Researcher: The target is a STAS domain-containing protein from Micromonosporaceae: MRSSVLEVSTSPDGSVVIHPHGSVGPDRAVELQQLIVHTVRRVRPLRLIVDLADVHDLDPINLGSVAAACDLGDDHQVAVFLDNPNGSLARRLTAAGVPTQRVRVQ

The starting binder is an antibody Fv: VH: QVQLVQSGAEVKKPGASVKVSCKAFGYTFTSHFIHWVRQAPGQGLEWVGWINPNNGGTNYAQKFQGRVTMTRDTSISTAYMELSRLRSDDTAVYYCARFELLKFRLGIWGQGTMVTVSS VL: DIQMTQSPSSVSASVGDRVTIACRASESIEYSLNWYQQRPGKAPQLLIYAASYLHSGVPSRFSGSGSGTDFTLTINSLQPEDFATYYCQQVFDLPFTFGGGTKLEIK

Predicted complex (target, then binder):
Amino acid sequence: MRSSVLEVSTSPDGSVVIHPHGSVGPDRAVELQQLIVHTVRRVRPLRLIVDLADVHDLDPINLGSVAAACDLGDDHQVAVFLDNPNGSLARRLTAAGVPTQRVRVQ
Amino acid sequence: QVQLVQSGAEVKKPGASVKVSCKAFGYTFTSHFIHWVRQAPGQGLEWVGWINPNNGGTNYAQKFQGRVTMTRDTSISTAYMELSRLRSDDTAVYYCARFELLKFRLGIWGQGTMVTVSS
Amino acid sequence: DIQMTQSPSSVSASVGDRVTIACRASESIEYSLNWYQQRPGKAPQLLIYAASYLHSGVPSRFSGSGSGTDFTLTINSLQPEDFATYYCQQVFDLPFTFGGGTKLEIK
């Protein structure tokens, strides 16, 4: 399991969950992007969940990586969901073009 | 080399429609949204909307709802913007630009298409 | 809609000067601000994204700063080729609005 900033786990149904915490700034951009890409291209779970419940701020570079995960997953048969964004973050994900069915409240 | 090449200048009368094309080169056309931005003579930049070339989904600024239609033809890597019921204040240069989601920016711009609406 | 206000609307400066251009958002956009340069008769070109990151090939005399509602673009040691109009754009929420522009004239 990674440090407290970007936690990764596997749920009982085999989904991979990426769980960022707090203010995710550009210093995390390479790590987050590599984690998403590795999960989608190499691990290839049936489902990747990015759990945003504990994210208060997400800079536009990291927002872009999270938003891009949905299309990347479609290309590799990984269903990607973006869970529990706050209201502002949900609007920003929609503004980036993420389909509403990919954004969930769990 | 990544570039966007737009169709040539248009002169239209009020009430007509115009359709501007934007052909993409040097990258996978369906991998990036295309945004459209216009600029009236001597004025600033105004965001018109975007199209997702992968699925054809669009979003338009409220000002243009009902008059603008954005489409694409993936077989020729080309995006289109059509503006109907033209009026003189639609006179502008219309730009297409590629949105780079990973850095959240408009990094590549077409050369612009001048659309002139006059009686 | 989020309104973006640029100031000043124009500025005249000499080669070698330090020039600062301000951009203010009507509500917080966090770091979701991009800067563009537009030379007369040309398409805009990206300078800065995410408030402070230089686009590839942009000279280091350009810098951006700010967050929330208040942002600045700074040109250190102004060069003759910097004559252009500069625009900020918020990319926080739709529609992705631009500032009104700042025209930089070189004396």

With each chain numbered sequentially, what does the site look like?

Modeller: It is mostly helical. Target P60, I61, L63, G64, A67, A68, A95, A96 and G97 form a largely nonpolar surface, accompanied by charged residues such as D57, D71, D75, R91 and R92. Every structure and outcome here is a computed prediction, untested by experiment.

Researcher: Heavy-chain L101 rests against target G64, A67 and A68. Does L101Q help or hurt?

Modeller: It is predicted to hurt badly, leaving no reliable bound pose. Glycine and alanine offer no side-chain hydrogen bonds, so a polar amide probably suits this patch much less than leucine does.

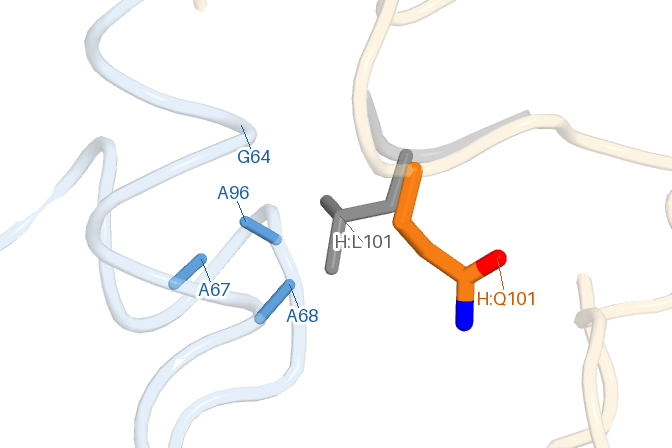
Heavy-chain L101Q beside target G64, A67, A68 and A96, with the old side chain gray, the new one orange and target residues blue. Here and below, any dashes link polar atoms that lie close in one sampled model; the text follows the consensus of the predictions, so the two can differ.

Researcher: Heavy-chain L102 only grazes target Q33, I61, G64, S65 and A68. What happens to binding with L102H?

Modeller: Predicted binding decreases. Histidine keeps just a faint contact with target I61. Leucine's light touches may add up to useful coverage that the more polar ring fails to supply.

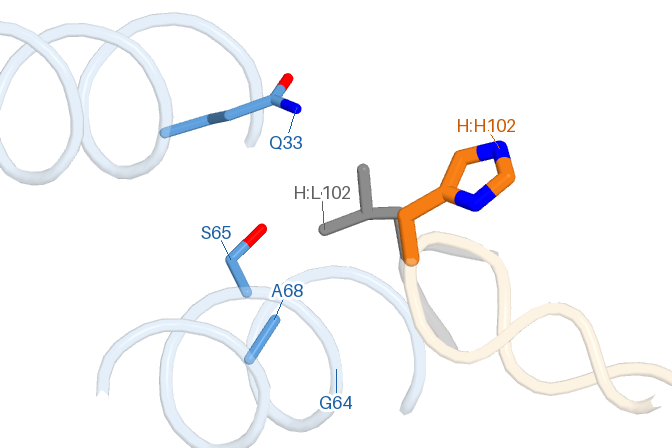
Heavy-chain L102H near target Q33, G64, S65 and A68.

Researcher: At that same lightly touching leucine, would you estimate that heavy-chain L102Q strengthens, weakens or preserves binding?

Modeller: Weakens it greatly, by this estimate. No convincing complex emerges. A flexible, polar side chain seems a poor substitute even where contact is loose, so the starting design remains the parent.

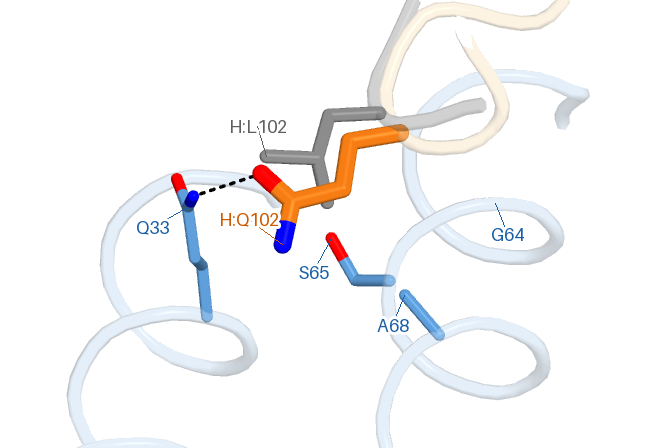
Heavy-chain L102Q near target Q33, G64, S65 and A68.

Researcher: Light-chain F92 lies against target R92. Suppose F92I were introduced. What would happen to binding?

Modeller: It would be expected to weaken sharply, and the binder's placement becomes uncertain. Isoleucine is still hydrophobic, which suggests that what matters is a flat aromatic face against the arginine.

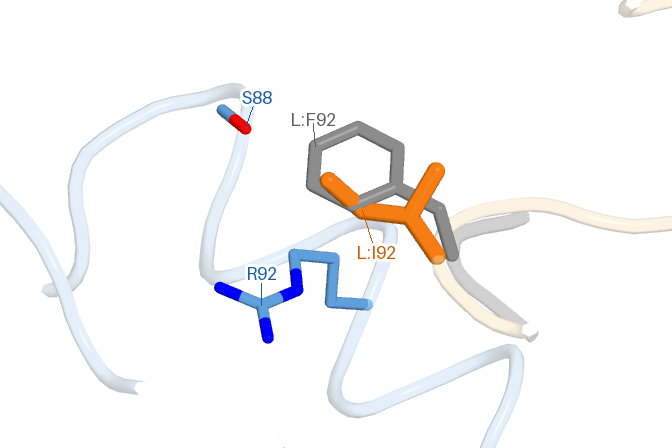
Light-chain F92I with target S88 and R92.

Researcher: Heavy-chain F104 nestles among target P60, L63, G64 and A96. Does F104V help or hurt?

Modeller: It hurts severely in the prediction, with no dependable pose to inspect. Valine is probably too short to span these residues as the ring does.

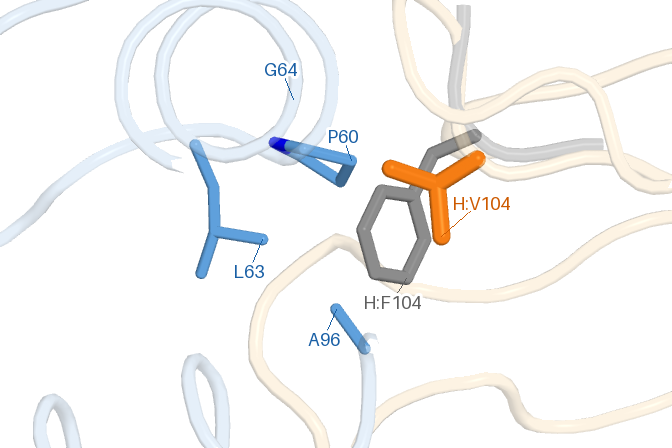
Heavy-chain F104V with target P60, L63, G64 and A96.

Researcher: The next step is light-chain L94D, at a leucine that touches target A95. What happens to binding?

Modeller: Modelled binding decreases steeply, and the complex is no longer well defined. The likely cost is placing a charge against an alanine methyl group, which cannot replace the water that aspartate gives up. The parent is still unchanged.

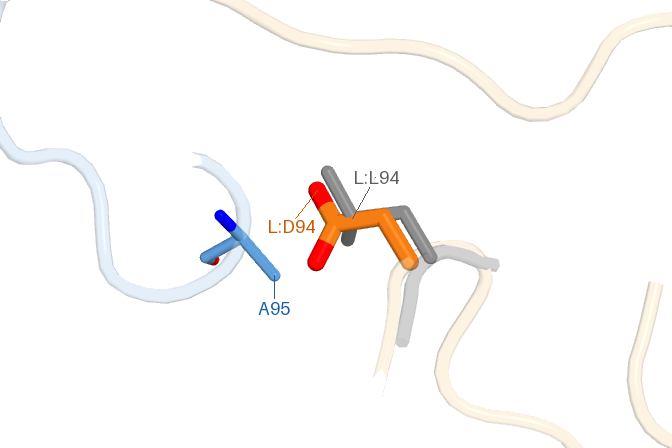
Light-chain L94D, laid onto the parent's pose, beside target A95.

Researcher: Heavy-chain N54 makes no consistent contact with the target. What is your best estimate for N54R: stronger, weaker or preserved binding?

Modeller: Stronger, by this estimate. Arginine lies against target D71 and forms a salt bridge with D75. Its length and positive charge apparently engage an acidic patch that asparagine leaves unused. N54R joins the parent.

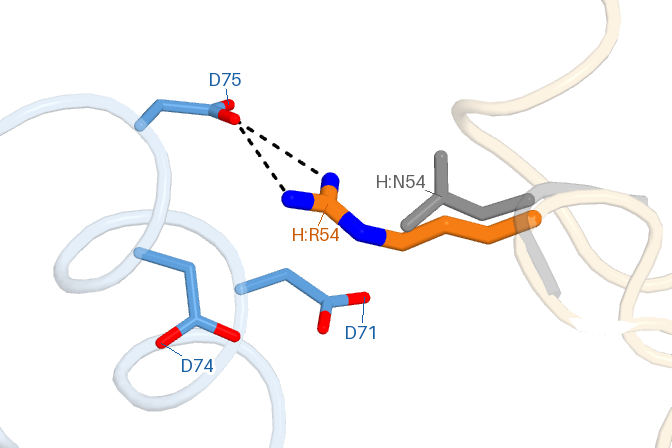
Heavy-chain N54R with target D71, D74 and D75.

Researcher: Suppose light-chain F92, the ring against target R92, took the mutation F92Y. What would happen?

Modeller: Probably little change in predicted binding. Tyrosine rests on the same arginine, which, set beside the isoleucine result, supports a need for an aromatic ring. The parent keeps phenylalanine.

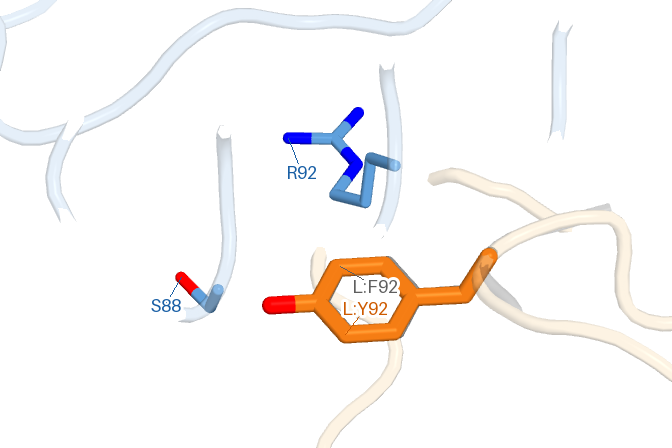
Light-chain F92Y with target S88 and R92.

Researcher: Back to heavy-chain L102 and its glancing contacts around target S65. Does L102Y help or hurt?

Modeller: Neither, as modelled. Tyrosine sits more firmly against target Q33, S65 and A68, without an overall gain. Leucine and tyrosine may both provide nonpolar surface that histidine and glutamine cannot match, although those two were compared before N54R. Leucine stays.

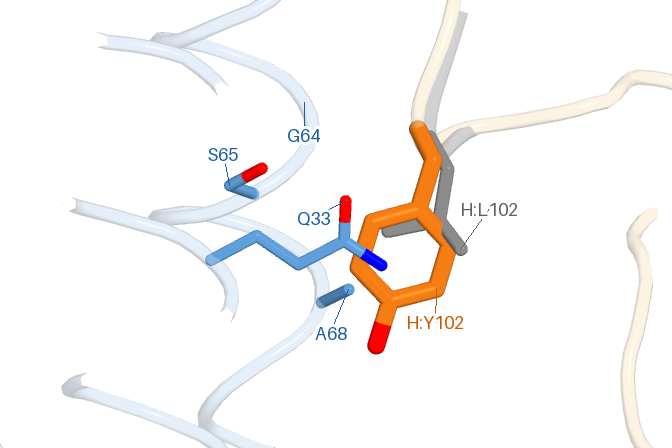
Heavy-chain L102Y near target Q33, G64, S65 and A68.

Researcher: Heavy-chain R54 now touches target D71 and pairs with D75. What happens to binding with R54Y?

Modeller: Computed binding decreases greatly, and no trustworthy pose remains. Losing the charge pair probably contributes. Asparagine lacks it too and still allows a defined complex, so the bulky ring may carry a further cost that the contacts do not reveal. Arginine stays.

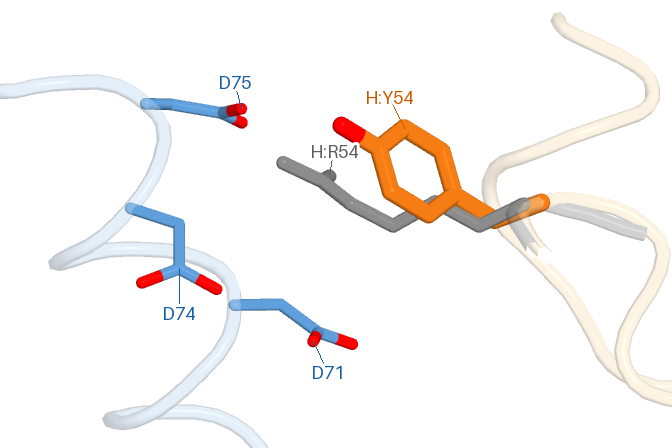
Heavy-chain R54Y with target D71, D74 and D75.

Researcher: Heavy-chain F33 sits against target G97. Would you expect F33L to strengthen, weaken or preserve binding?

Modeller: Strengthen it, by this estimate. Leucine still touches target G97, while heavy-chain N52 gains a hydrogen bond to that glycine's backbone and heavy-chain L101 gains contact with target A96. The smaller side chain may let its neighbours settle closer. F33L is carried forward alongside N54R.

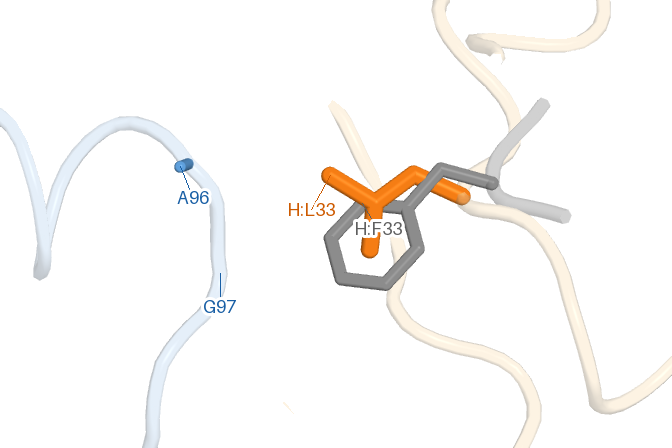
Heavy-chain F33L with target A96 and G97.

Researcher: Suppose heavy-chain N52K were introduced, replacing the asparagine that bonds to the target G97 backbone. What would happen to binding?

Modeller: It would likely improve, according to the prediction. Lysine keeps the backbone hydrogen bond and adds a salt bridge with target D71. Its ammonium group is both a hydrogen-bond donor and a positive charge, which plausibly explains the gain. N52K enters the parent.

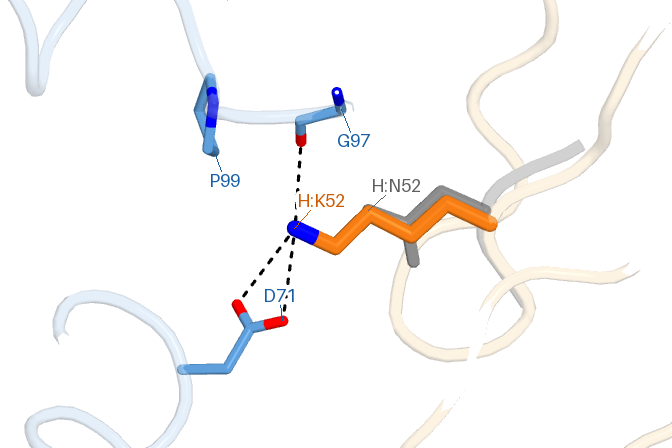
Heavy-chain N52K with target D71, G97 and P99.

Researcher: Light-chain E30 forms a salt bridge with target R92 but sits near the similarly charged target D57. Does E30R help or hurt?

Modeller: Neither, in the prediction. Arginine rests against target D57 and pairs with its charge, and light-chain Y31 gains contact with target P60. The bridge to target R92 is lost, however, so the changes may cancel. The parent keeps glutamate.

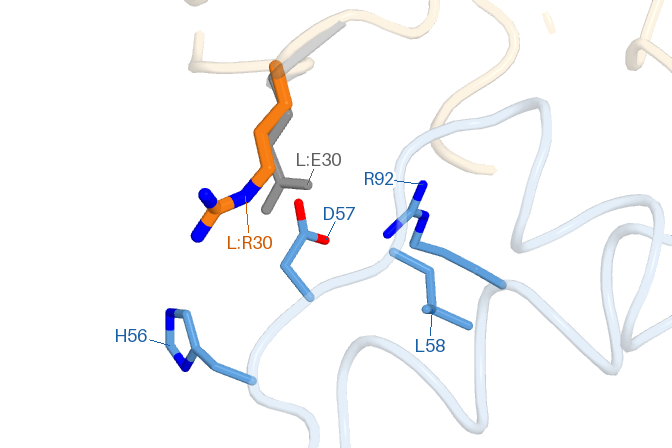
Light-chain E30R with target H56, D57, L58 and R92.

Researcher: Take heavy-chain F104Y, at the ring among target P60, L63, G64 and A96. What happens to binding in this step?

Modeller: Predicted binding stays about the same. Tyrosine keeps those contacts, and light-chain E30 comes to rest against target D57. Given the valine result, the ring's size and shape seem to matter, while the hydroxyl adds nothing evident. Phenylalanine is retained.

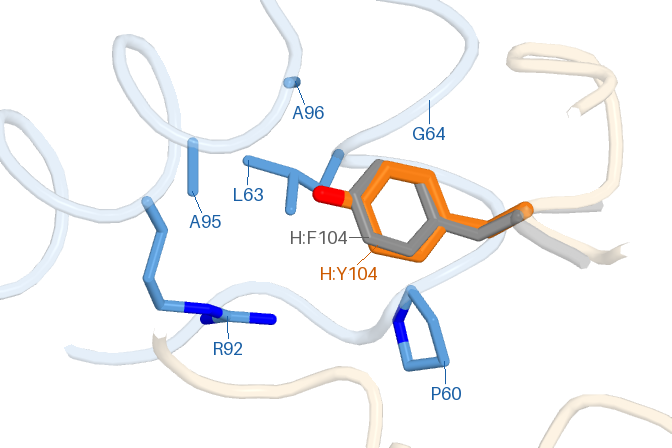
Heavy-chain F104Y with target P60, L63, G64, R92, A95 and A96.

Researcher: Heavy-chain W50 hydrogen-bonds to the backbone of target A95 and leans on G97. Could you estimate whether W50Q strengthens, weakens or preserves binding?

Modeller: Preserves it, by this estimate. Glutamine keeps the hydrogen bond, and heavy-chain K52 takes up the packing against target G97. The large ring therefore looks dispensable in this parent, provided a donor remains. With no clear gain, tryptophan stays.

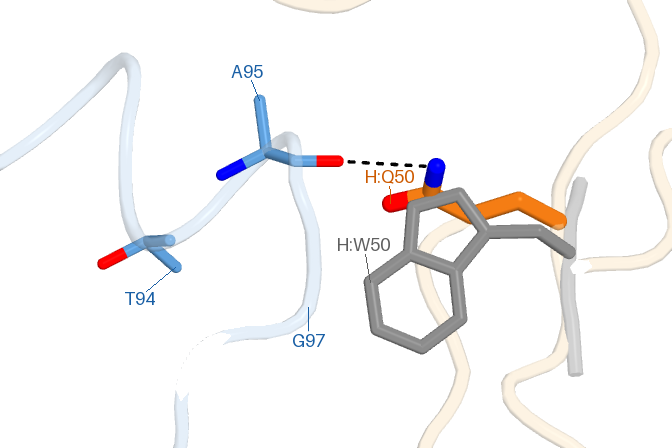
Heavy-chain W50Q with target T94, A95 and G97.

Researcher: Which design comes out best overall?

Modeller: The one carrying heavy-chain F33L/N52K/N54R, with the light chain unchanged. It is predicted to bind far better than the starting design, and its interface is modelled with confidence. Its sequence is: VH: QVQLVQSGAEVKKPGASVKVSCKAFGYTFTSHLIHWVRQAPGQGLEWVGWIKPRNGGTNYAQKFQGRVTMTRDTSISTAYMELSRLRSDDTAVYYCARFELLKFRLGIWGQGTMVTVSS VL: DIQMTQSPSSVSASVGDRVTIACRASESIEYSLNWYQQRPGKAPQLLIYAASYLHSGVPSRFSGSGSGTDFTLTINSLQPEDFATYYCQQVFDLPFTFGGGTKLEIK

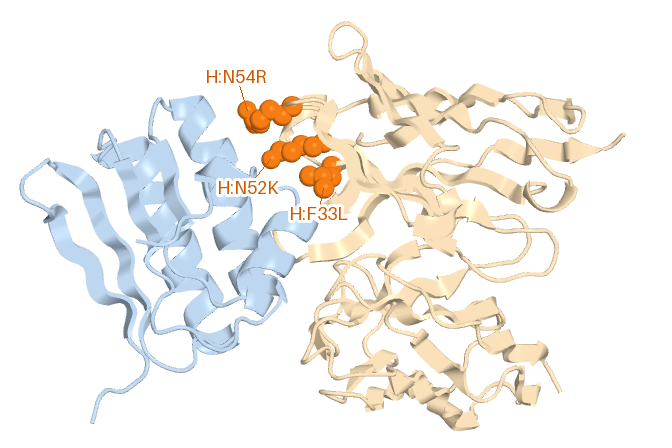
The whole final complex, with the target pale blue, the binder pale orange and the side chains of heavy-chain F33L/N52K/N54R as orange spheres.

Researcher: What does this target want from a binder?

Modeller: The predictions favor nonpolar coverage of its small and hydrophobic residues. That means leucine at heavy-chain 101 over target A67, A68 and A96, an aromatic ring at heavy-chain 104 among target P60, L63, G64 and A96, and leucine or tyrosine at heavy-chain 102. Light-chain L94 covers target A95, and an aromatic ring at light-chain 92 suits target R92. Light-chain Y49, A50 and Y53 around target I61, F96 against target A95 and S32 bonded to target R92 also take part, though no mutation probes them.

They also favor positive charge at heavy-chain 52 and 54. In the final design, that lysine pairs with target D71 and that arginine with both D71 and D75. Hydrogen-bond donors at heavy-chain 50 and 52 suit the target backbone at A95 and G97, and leucine does better than phenylalanine at nearby heavy-chain 33.

The changes to avoid, by these predictions, are glutamine at heavy-chain 101, glutamine or histidine at heavy-chain 102, aspartate at light-chain 94, tyrosine at heavy-chain 54, and smaller branched side chains in place of the rings at heavy-chain 104 and light-chain 92.